Interviewer: The target is coenzyme PQQ synthesis protein D from Bacillota: MKIKDGFLLKEIEGDCVVIPVGENLVDFNSMIVLNKTGMFLWKELGEDKSEEQLIEAVVNEYEDVDEETARRDVEEFVKILREKDLVV

The starting binder is an antibody Fv: VH: QVQLVQSGAEVKKPGASVKVSCKASGYTFTDDFINWVRQAPRQGLEWMGMIGPKSGFTRYAQKFKDRVTMTRDTSTSTVYMELSSLRSEDTAVYYCARLYSGPDFLAMDYWGQGTLVTVSS VL: DIVMTQTPLSLSVTPGQPASISCRSSESRFSGDGNSLIYWYLHKPGQPPQLLIYLDDIRYSGVPDRFSGSGSGTDFTLKISRVEAEDVGVYYCMQSRQGSNTFGGGTKVEIK

Folding the sequences together gives this model.
Amino acid sequence: MKIKDGFLLKEIEGDCVVIPVGENLVDFNSMIVLNKTGMFLWKELGEDKSEEQLIEAVVNEYEDVDEETARRDVEEFVKILREKDLVV
Amino acid sequence: QVQLVQSGAEVKKPGASVKVSCKASGYTFTDDFINWVRQAPRQGLEWMGMIGPKSGFTRYAQKFKDRVTMTRDTSTSTVYMELSSLRSEDTAVYYCARLYSGPDFLAMDYWGQGTLVTVSS
Amino acid sequence: DIVMTQTPLSLSVTPGQPASISCRSSESRFSGDGNSLIYWYLHKPGQPPQLLIYLDDIRYSGVPDRFSGSGSGTDFTLKISRVEAEDVGVYYCMQSRQGSNTFGGGTKVEIK
Repeated sequence: MKIKDGFLLKEIEGDCVVIPVGENLVDFNSMIVLNKTGMFLWKELGEDKSEEQLIEAVVNEYEDVDEETARRDVEEFVKILREKDLVV
Repeated sequence: QVQLVQSGAEVKKPGASVKVSCKASGYTFTDDFINWVRQAPRQGLEWMGMIGPKSGFTRYAQKFKDRVTMTRDTSTSTVYMELSSLRSEDTAVYYCARLYSGPDFLAMDYWGQGTLVTVSS
Repeated sequence: DIVMTQTPLSLSVTPGQPASISCRSSESRFSGDGNSLIYWYLHKPGQPPQLLIYLDDIRYSGVPDRFSGSGSGTDFTLKISRVEAEDVGVYYCMQSRQGSNTFGGGTKVEIK
């Protein structure tokens, strides 16, 4: 899976904000606010990745995150992305 | 070089309609939304709405939604703003502006020269 | 509807001195159904408005580094560290929220 084209990522006031641009202004009517893990996963999905690749990336990036926690966070993140139609 | 060229000044009576054109050049017309902004004498800038030239999608400011219509003609790379039921307070300079977007940019970067619309008895 | 209130209405500034323009939103940027971005424009007589700052704090190409944007919540500021004669005009903040835009009332900057 990979993030759809037509989004801009900006750090504003310590949060990571996803801004729709171009024709995505038609379908998306708000910015999406991401925490640190969400920002990391969003950037990872700049290229096509599987959920397992995302889980491995989280475990490798964050020393205090075990695989069970990483799996839960990745699965929740991916669920949200699919519900909002943000991935191809 | 990006240019937005607007139609000439208009004089209208109360109750009439006006249709201002904005012809784009120097970029791919269907890539970017066009916004309309006006300024009445001794007043500030006021956003009226925008149109996506690819789909024809429009979004209007609440104040104007019942009187404004924005359209486009992709064959001529031109957008139109029509304001109906004109009043004296609609006397203003009307601007079109391109909302340019890119990986790290989202803003109205190029503006038309402005079109003076005068509404008088 | 969001209201953007600019202060002051006008500034008369000695060349080389700093200027500060405030913009207050009727709603916090992260409240309600959406999120907001702040822009700053300069409007000189006889010209269309020109972009100064976009996406809160990024200077547009060719804008001098004496201009800076900042703020949080409801309060946003444009600063000019040293005002020059070419900076004369009316400054507008603009809030962009879900593709809808609202300008502040403007601040006229003049040279003493």

What does the site look like?

Designer: Target strands present hydrophobic Leu8, Ile12, Val17 and Ile19 beside charged Lys10. The light chain covers these and loop residues Glu13 and Met31, while the heavy chain meets target Val21, Gly22 and the helical Glu23, Leu25 and Val26. Numbering is sequential along each chain. All structures and outcomes here are computed predictions, with no binding measured.

Interviewer: What happens to affinity when light N35V is introduced?

Designer: Predicted affinity rises sharply, and this becomes the working design. In CDR-L1, Asn35 rests against target Met31, whereas valine meets Val17. A small nonpolar side chain plausibly suits this hydrophobic strand better than an amide. Heavy Phe33 also gains contact with target Gly22 and Glu23, and heavy Ser55 hydrogen-bonds to that glutamate.

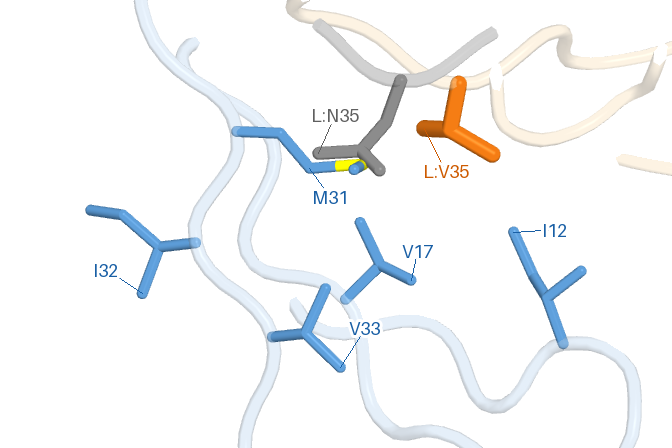
Light N35V, with the old side chain gray, the new one orange, and target residues including Val17 and Met31 blue. Throughout, dashed lines are the polar contacts of just the one model drawn; the description keeps to bonds found in a majority of the models.

Interviewer: Assess whether heavy P103Q + light I58V damages binding.

Designer: It doesn't; predicted binding is stable, and the working design stays. Heavy Pro103 in CDR-H3 only grazes target Phe7, Leu8 and Leu9, and glutamine finds no lasting partner. Light position 58 in CDR-L2 brushes target Lys10 with either side chain, so little seems at stake.

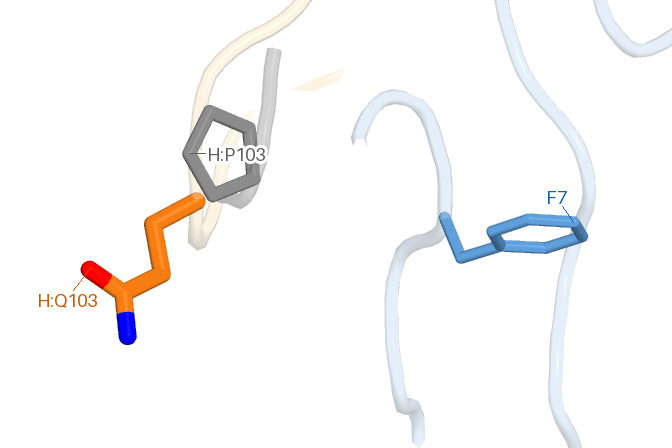
Heavy P103Q beside target Phe7.

Interviewer: A colleague thinks heavy F33N + light G99V binds more poorly than the working design. Is that true?

Designer: No, modelled binding is comparable, and neither mutation is kept. In heavy CDR-H1, asparagine retains the phenylalanine's contact with target Gly22 but loses Glu23 and Leu25. Light Val99 in CDR-L3 now covers that leucine, which glycine hardly reaches, and heavy Lys54, Ser55 and Phe57 gain contacts with target Glu23. These gains may offset the losses.

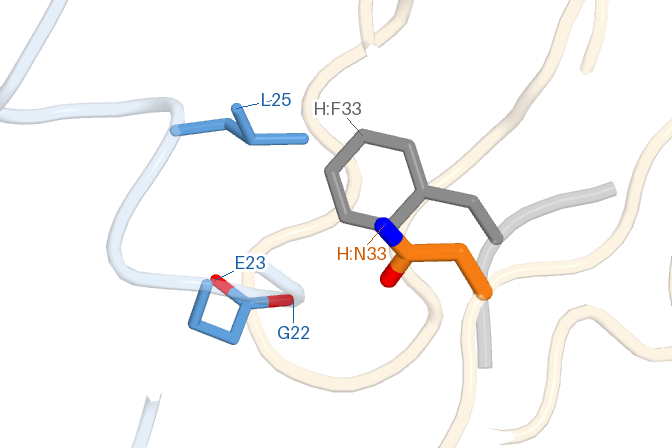
Heavy F33N with target Gly22, Glu23 and Leu25.

Interviewer: Would you keep heavy F33S + heavy G52K or drop it?

Designer: Drop it; binding is predicted to suffer. In CDR-H2, lysine replaces a glycine with little contact, hydrogen-bonding to the backbone of target Glu23 and Leu25 and forming a salt bridge with Asp27. But serine gives up the packing of heavy Phe33, and heavy Lys54 and Ser55 lose target Glu23. The new polar bonds may not repay those losses, though neither mutation can be blamed alone.

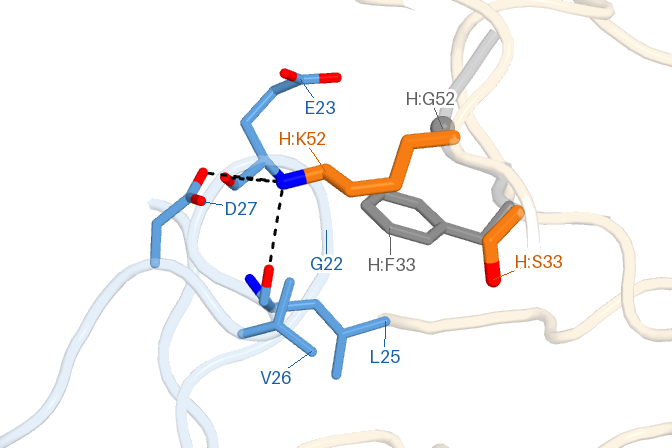
Heavy F33S + heavy G52K with target Glu23, Leu25 and Asp27.

Interviewer: Classify light D56F: enhancing, neutral or detrimental?

Designer: Strongly detrimental in the prediction, so aspartate stays. Light Asp56 in CDR-L2 only skims target Lys10 and Ile12. Phenylalanine packs against that isoleucine, but heavy Phe33 and Ser55 lose their contacts around target Gly22 and Glu23. Perhaps the ring shifts the docking, or the aspartate's charge matters near the lysine.

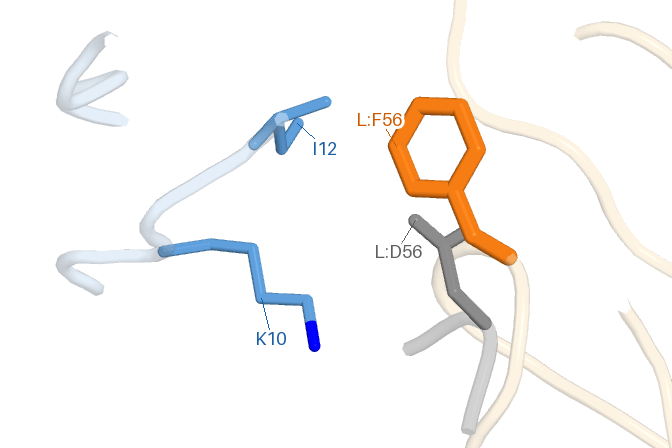
Light D56F with target Lys10 and Ile12.

Interviewer: What does heavy P103A + light D56A do to affinity?

Designer: Computed affinity falls steeply, and the variant is set aside. Both original residues lie at the fringe of the interface, and the variant cannot be placed reliably, so contacts offer no explanation. Both variants lacking light Asp56 fare badly, which casts suspicion on its loss without isolating it here.

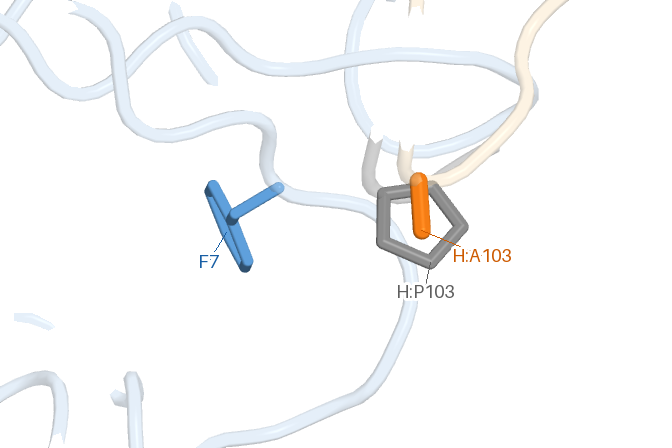
Heavy P103A near target Phe7.

Interviewer: Does light L37K + light D57W damage binding?

Designer: It does; predicted binding suffers badly, so both are rejected. Light Leu37 lies against target Ile19, and light Asp57 forms a salt bridge with target Lys10. No trustworthy arrangement emerges for the variant. Putting charge on a hydrophobic patch and removing a charge pair are both plausible causes.

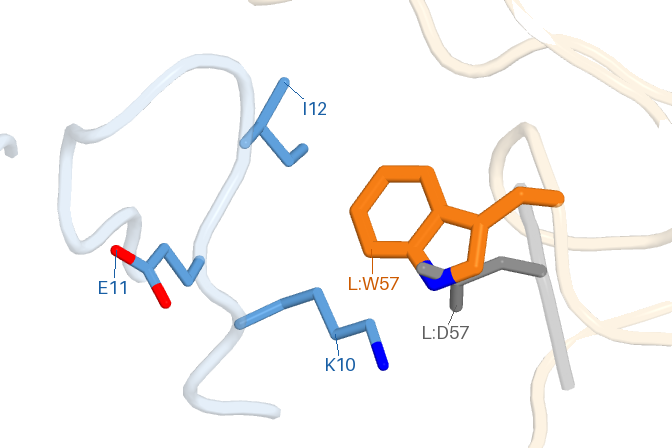
Light D57W with target Lys10, Glu11 and Ile12.

Interviewer: My colleague expects heavy D104F + light V35F to bind more poorly. Do you agree?

Designer: Yes, it is predicted to bind far more poorly, and the working design stands. Heavy Asp104 only grazes target Leu8, while light Val35 sits against target Val17. The variant has no dependable docking geometry. A ring might overcrowd the valine's space, but the heavy mutation could also contribute.

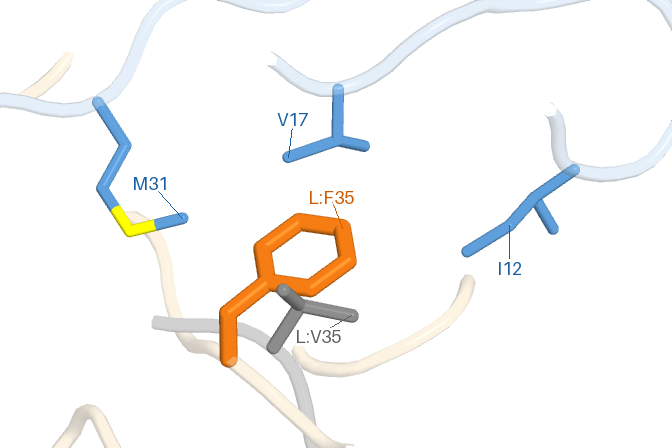
Light V35F with target Ile12, Val17 and Met31.

Interviewer: Keep or drop heavy G52Y + light Q98L?

Designer: Keep it; predicted binding improves, and both mutations join light N35V in the working design. Heavy Tyr52 packs against target Glu23 and Val26, where glycine offers almost nothing. In CDR-L3, a loosely engaged glutamine gives way to a leucine nestled among target Pro20, Leu25, Ser30 and Met31. Heavy Lys54 also gains a salt bridge with target Glu23. Added nonpolar burial probably helps, but the credit belongs to the pair.

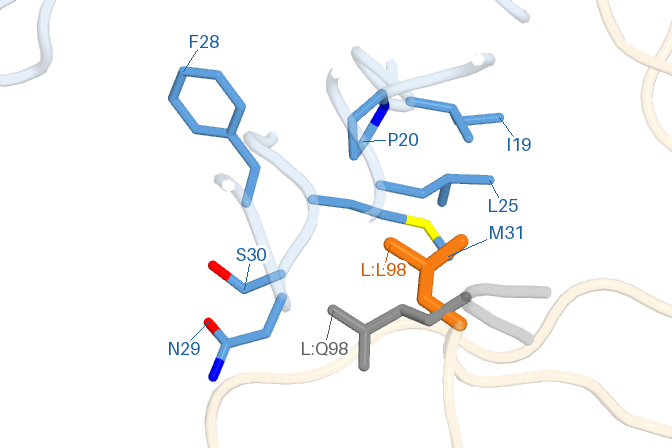
Light Q98L with target Pro20, Leu25, Ser30 and Met31.

Interviewer: Is light F30W + light L37W enhancing, neutral or detrimental?

Designer: Detrimental, as modelled, so neither is retained. Light Trp30 keeps target Ile12 and Val17 but trades Glu13 and Val33 for Met31. Light Trp37 keeps target Ile19, loses Met31 and spreads over Lys10, Ile12 and Val17. The bulk may displace neighbours, since light Arg29 loses its salt bridge with target Glu13 and light Leu55 leaves target Leu8.

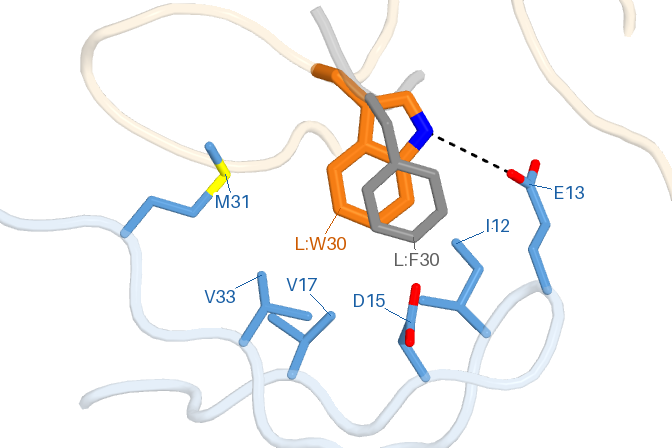
Light F30W with target Ile12, Glu13, Val17 and Met31.

Interviewer: What happens to affinity with heavy D104E?

Designer: Predicted affinity holds steady, and the working design is unchanged. Either acid only brushes target Leu8, consistent with a peripheral position that tolerates a slightly longer side chain of the same charge.

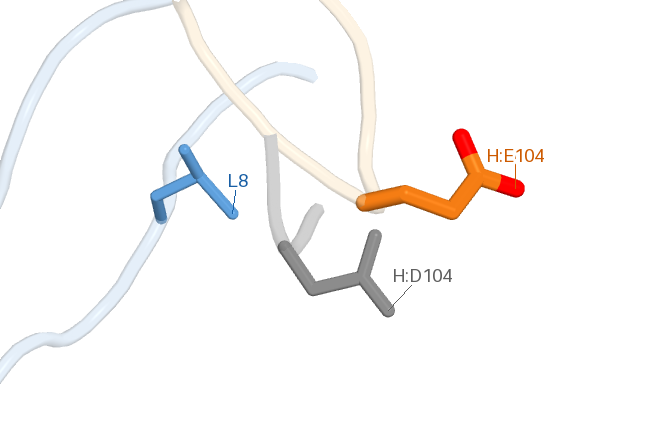
Heavy D104E beside target Leu8.

Interviewer: Assess whether heavy G102D harms binding.

Designer: It doesn't; computed binding is stable, and glycine stays. Both residues make only glancing contact with target Leu8 and Val21. CDR-H3 seems to have room for the aspartate, but its charge finds no partner.

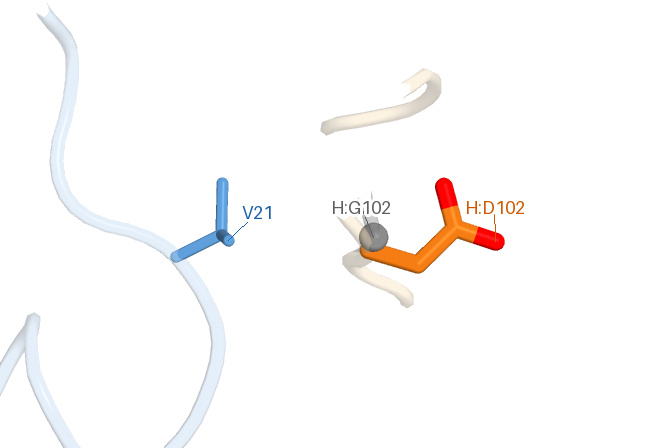
Heavy G102D beside target Val21.

Interviewer: Is light L98F a poorer binder than the working design, as my colleague suspects?

Designer: Yes, the prediction sides with your colleague, so leucine remains. Phenylalanine keeps target Pro20 and Ser30 but exchanges Leu25 and Met31 for Phe28 and Asn29. Heavy Phe33 and Tyr52 also lose target Val26. Branched leucine apparently fits this hollow better than a flat ring.

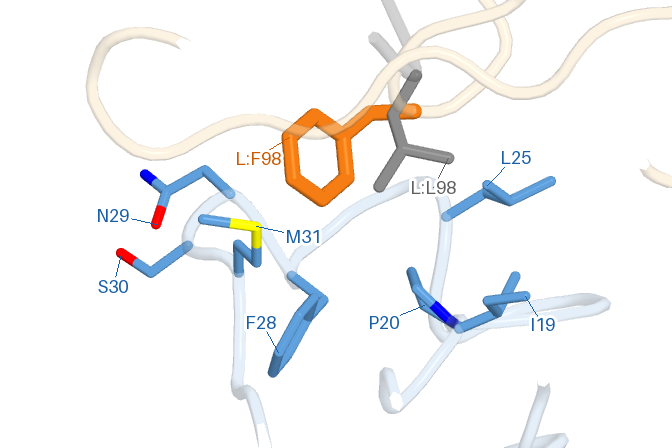
Light L98F with target Pro20, Leu25, Phe28 and Met31.

Interviewer: Would you keep heavy L99A or drop it?

Designer: Drop it; expected binding suffers greatly. Heavy Leu99 in CDR-H3 scarcely reaches target Leu25, and alanine makes no consistent contact. Yet heavy Ser101 loses both its packing against target Val21 and its hydrogen bond to the Gly22 backbone. That suggests the leucine supports the loop's shape.

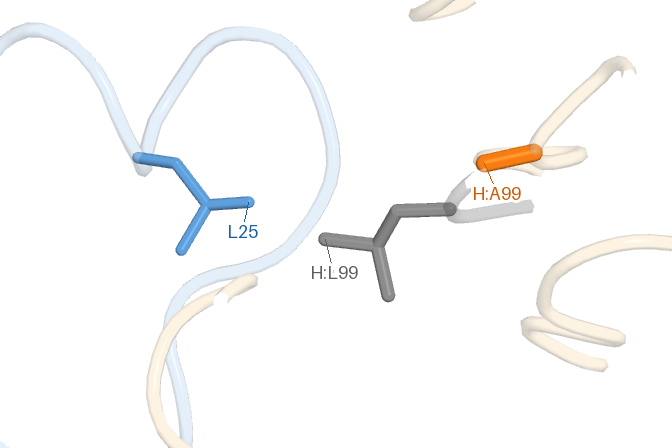
Heavy L99A near target Leu25.

Interviewer: How would you classify heavy L99R?

Designer: Detrimental to predicted affinity, though less so than alanine, and it is not kept. Arginine does not sustain the leucine's faint contact with target Leu25. Heavy Phe33 loses target Val26, and light Arg29 and Phe30 stop packing against target Glu13. Its long chain may replace some of the leucine's bulk while its charge fits poorly.

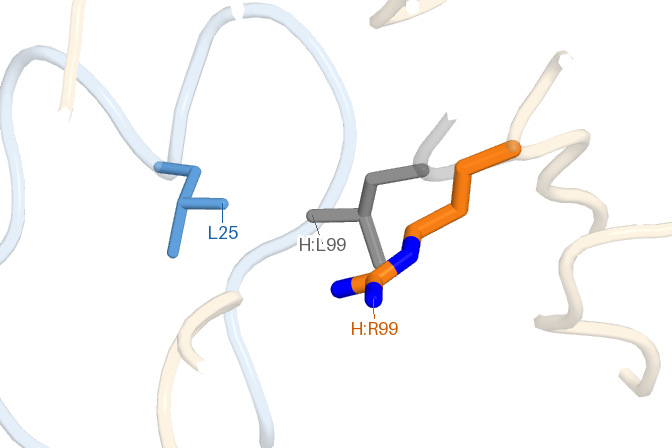
Heavy L99R near target Leu25.

Interviewer: Which design comes out best overall?

Designer: The one carrying light N35V + heavy G52Y + light Q98L, predicted to bind far better than the start, with a confidently modelled interface: VH: QVQLVQSGAEVKKPGASVKVSCKASGYTFTDDFINWVRQAPRQGLEWMGMIYPKSGFTRYAQKFKDRVTMTRDTSTSTVYMELSSLRSEDTAVYYCARLYSGPDFLAMDYWGQGTLVTVSS VL: DIVMTQTPLSLSVTPGQPASISCRSSESRFSGDGVSLIYWYLHKPGQPPQLLIYLDDIRYSGVPDRFSGSGSGTDFTLKISRVEAEDVGVYYCMQSRLGSNTFGGGTKVEIK

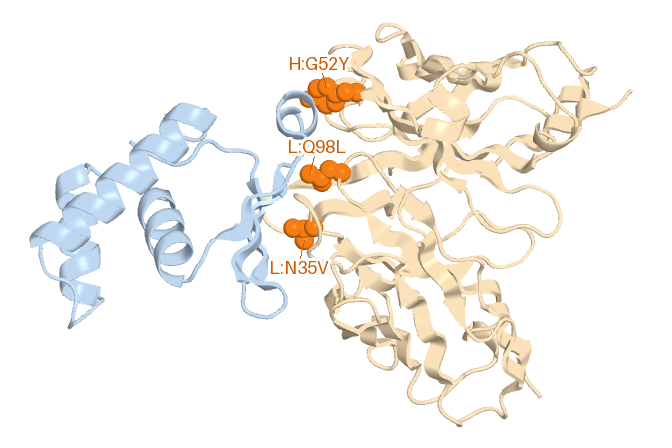
The whole final complex, with the target pale blue, the binder pale orange and side chains that differ from the start as orange spheres.

Interviewer: What does this target want from a binder?

Designer: The predictions favor nonpolar side chains sized to the surface. The clearest case is valine at light 35, against target Val17 and Met31. Beside it, light Phe30 and Leu37 cover target Ile12 and Ile19. Around the target helix, leucine at light 98 and tyrosine at heavy 52 are favored together. Heavy Phe33 covers target Leu25 and Val26, although asparagine there is tolerated alongside light Val99.

The favored design also pairs light Arg29 with target Glu13, light Asp57 with target Lys10, and heavy Lys54 with target Glu23, while heavy Ser101 holds the target backbone at Gly22. Light Asp56 and heavy Leu99 appear worth preserving despite their scant direct contact.

The predictions argue against phenylalanine at light 56 or 98, paired tryptophans at light 30 and 37, and lysine at light 37 combined with tryptophan at light 57. Modest polar substitutions at heavy 102 to 104 bring no evident gain. Any new contact needs weighing against what it displaces elsewhere.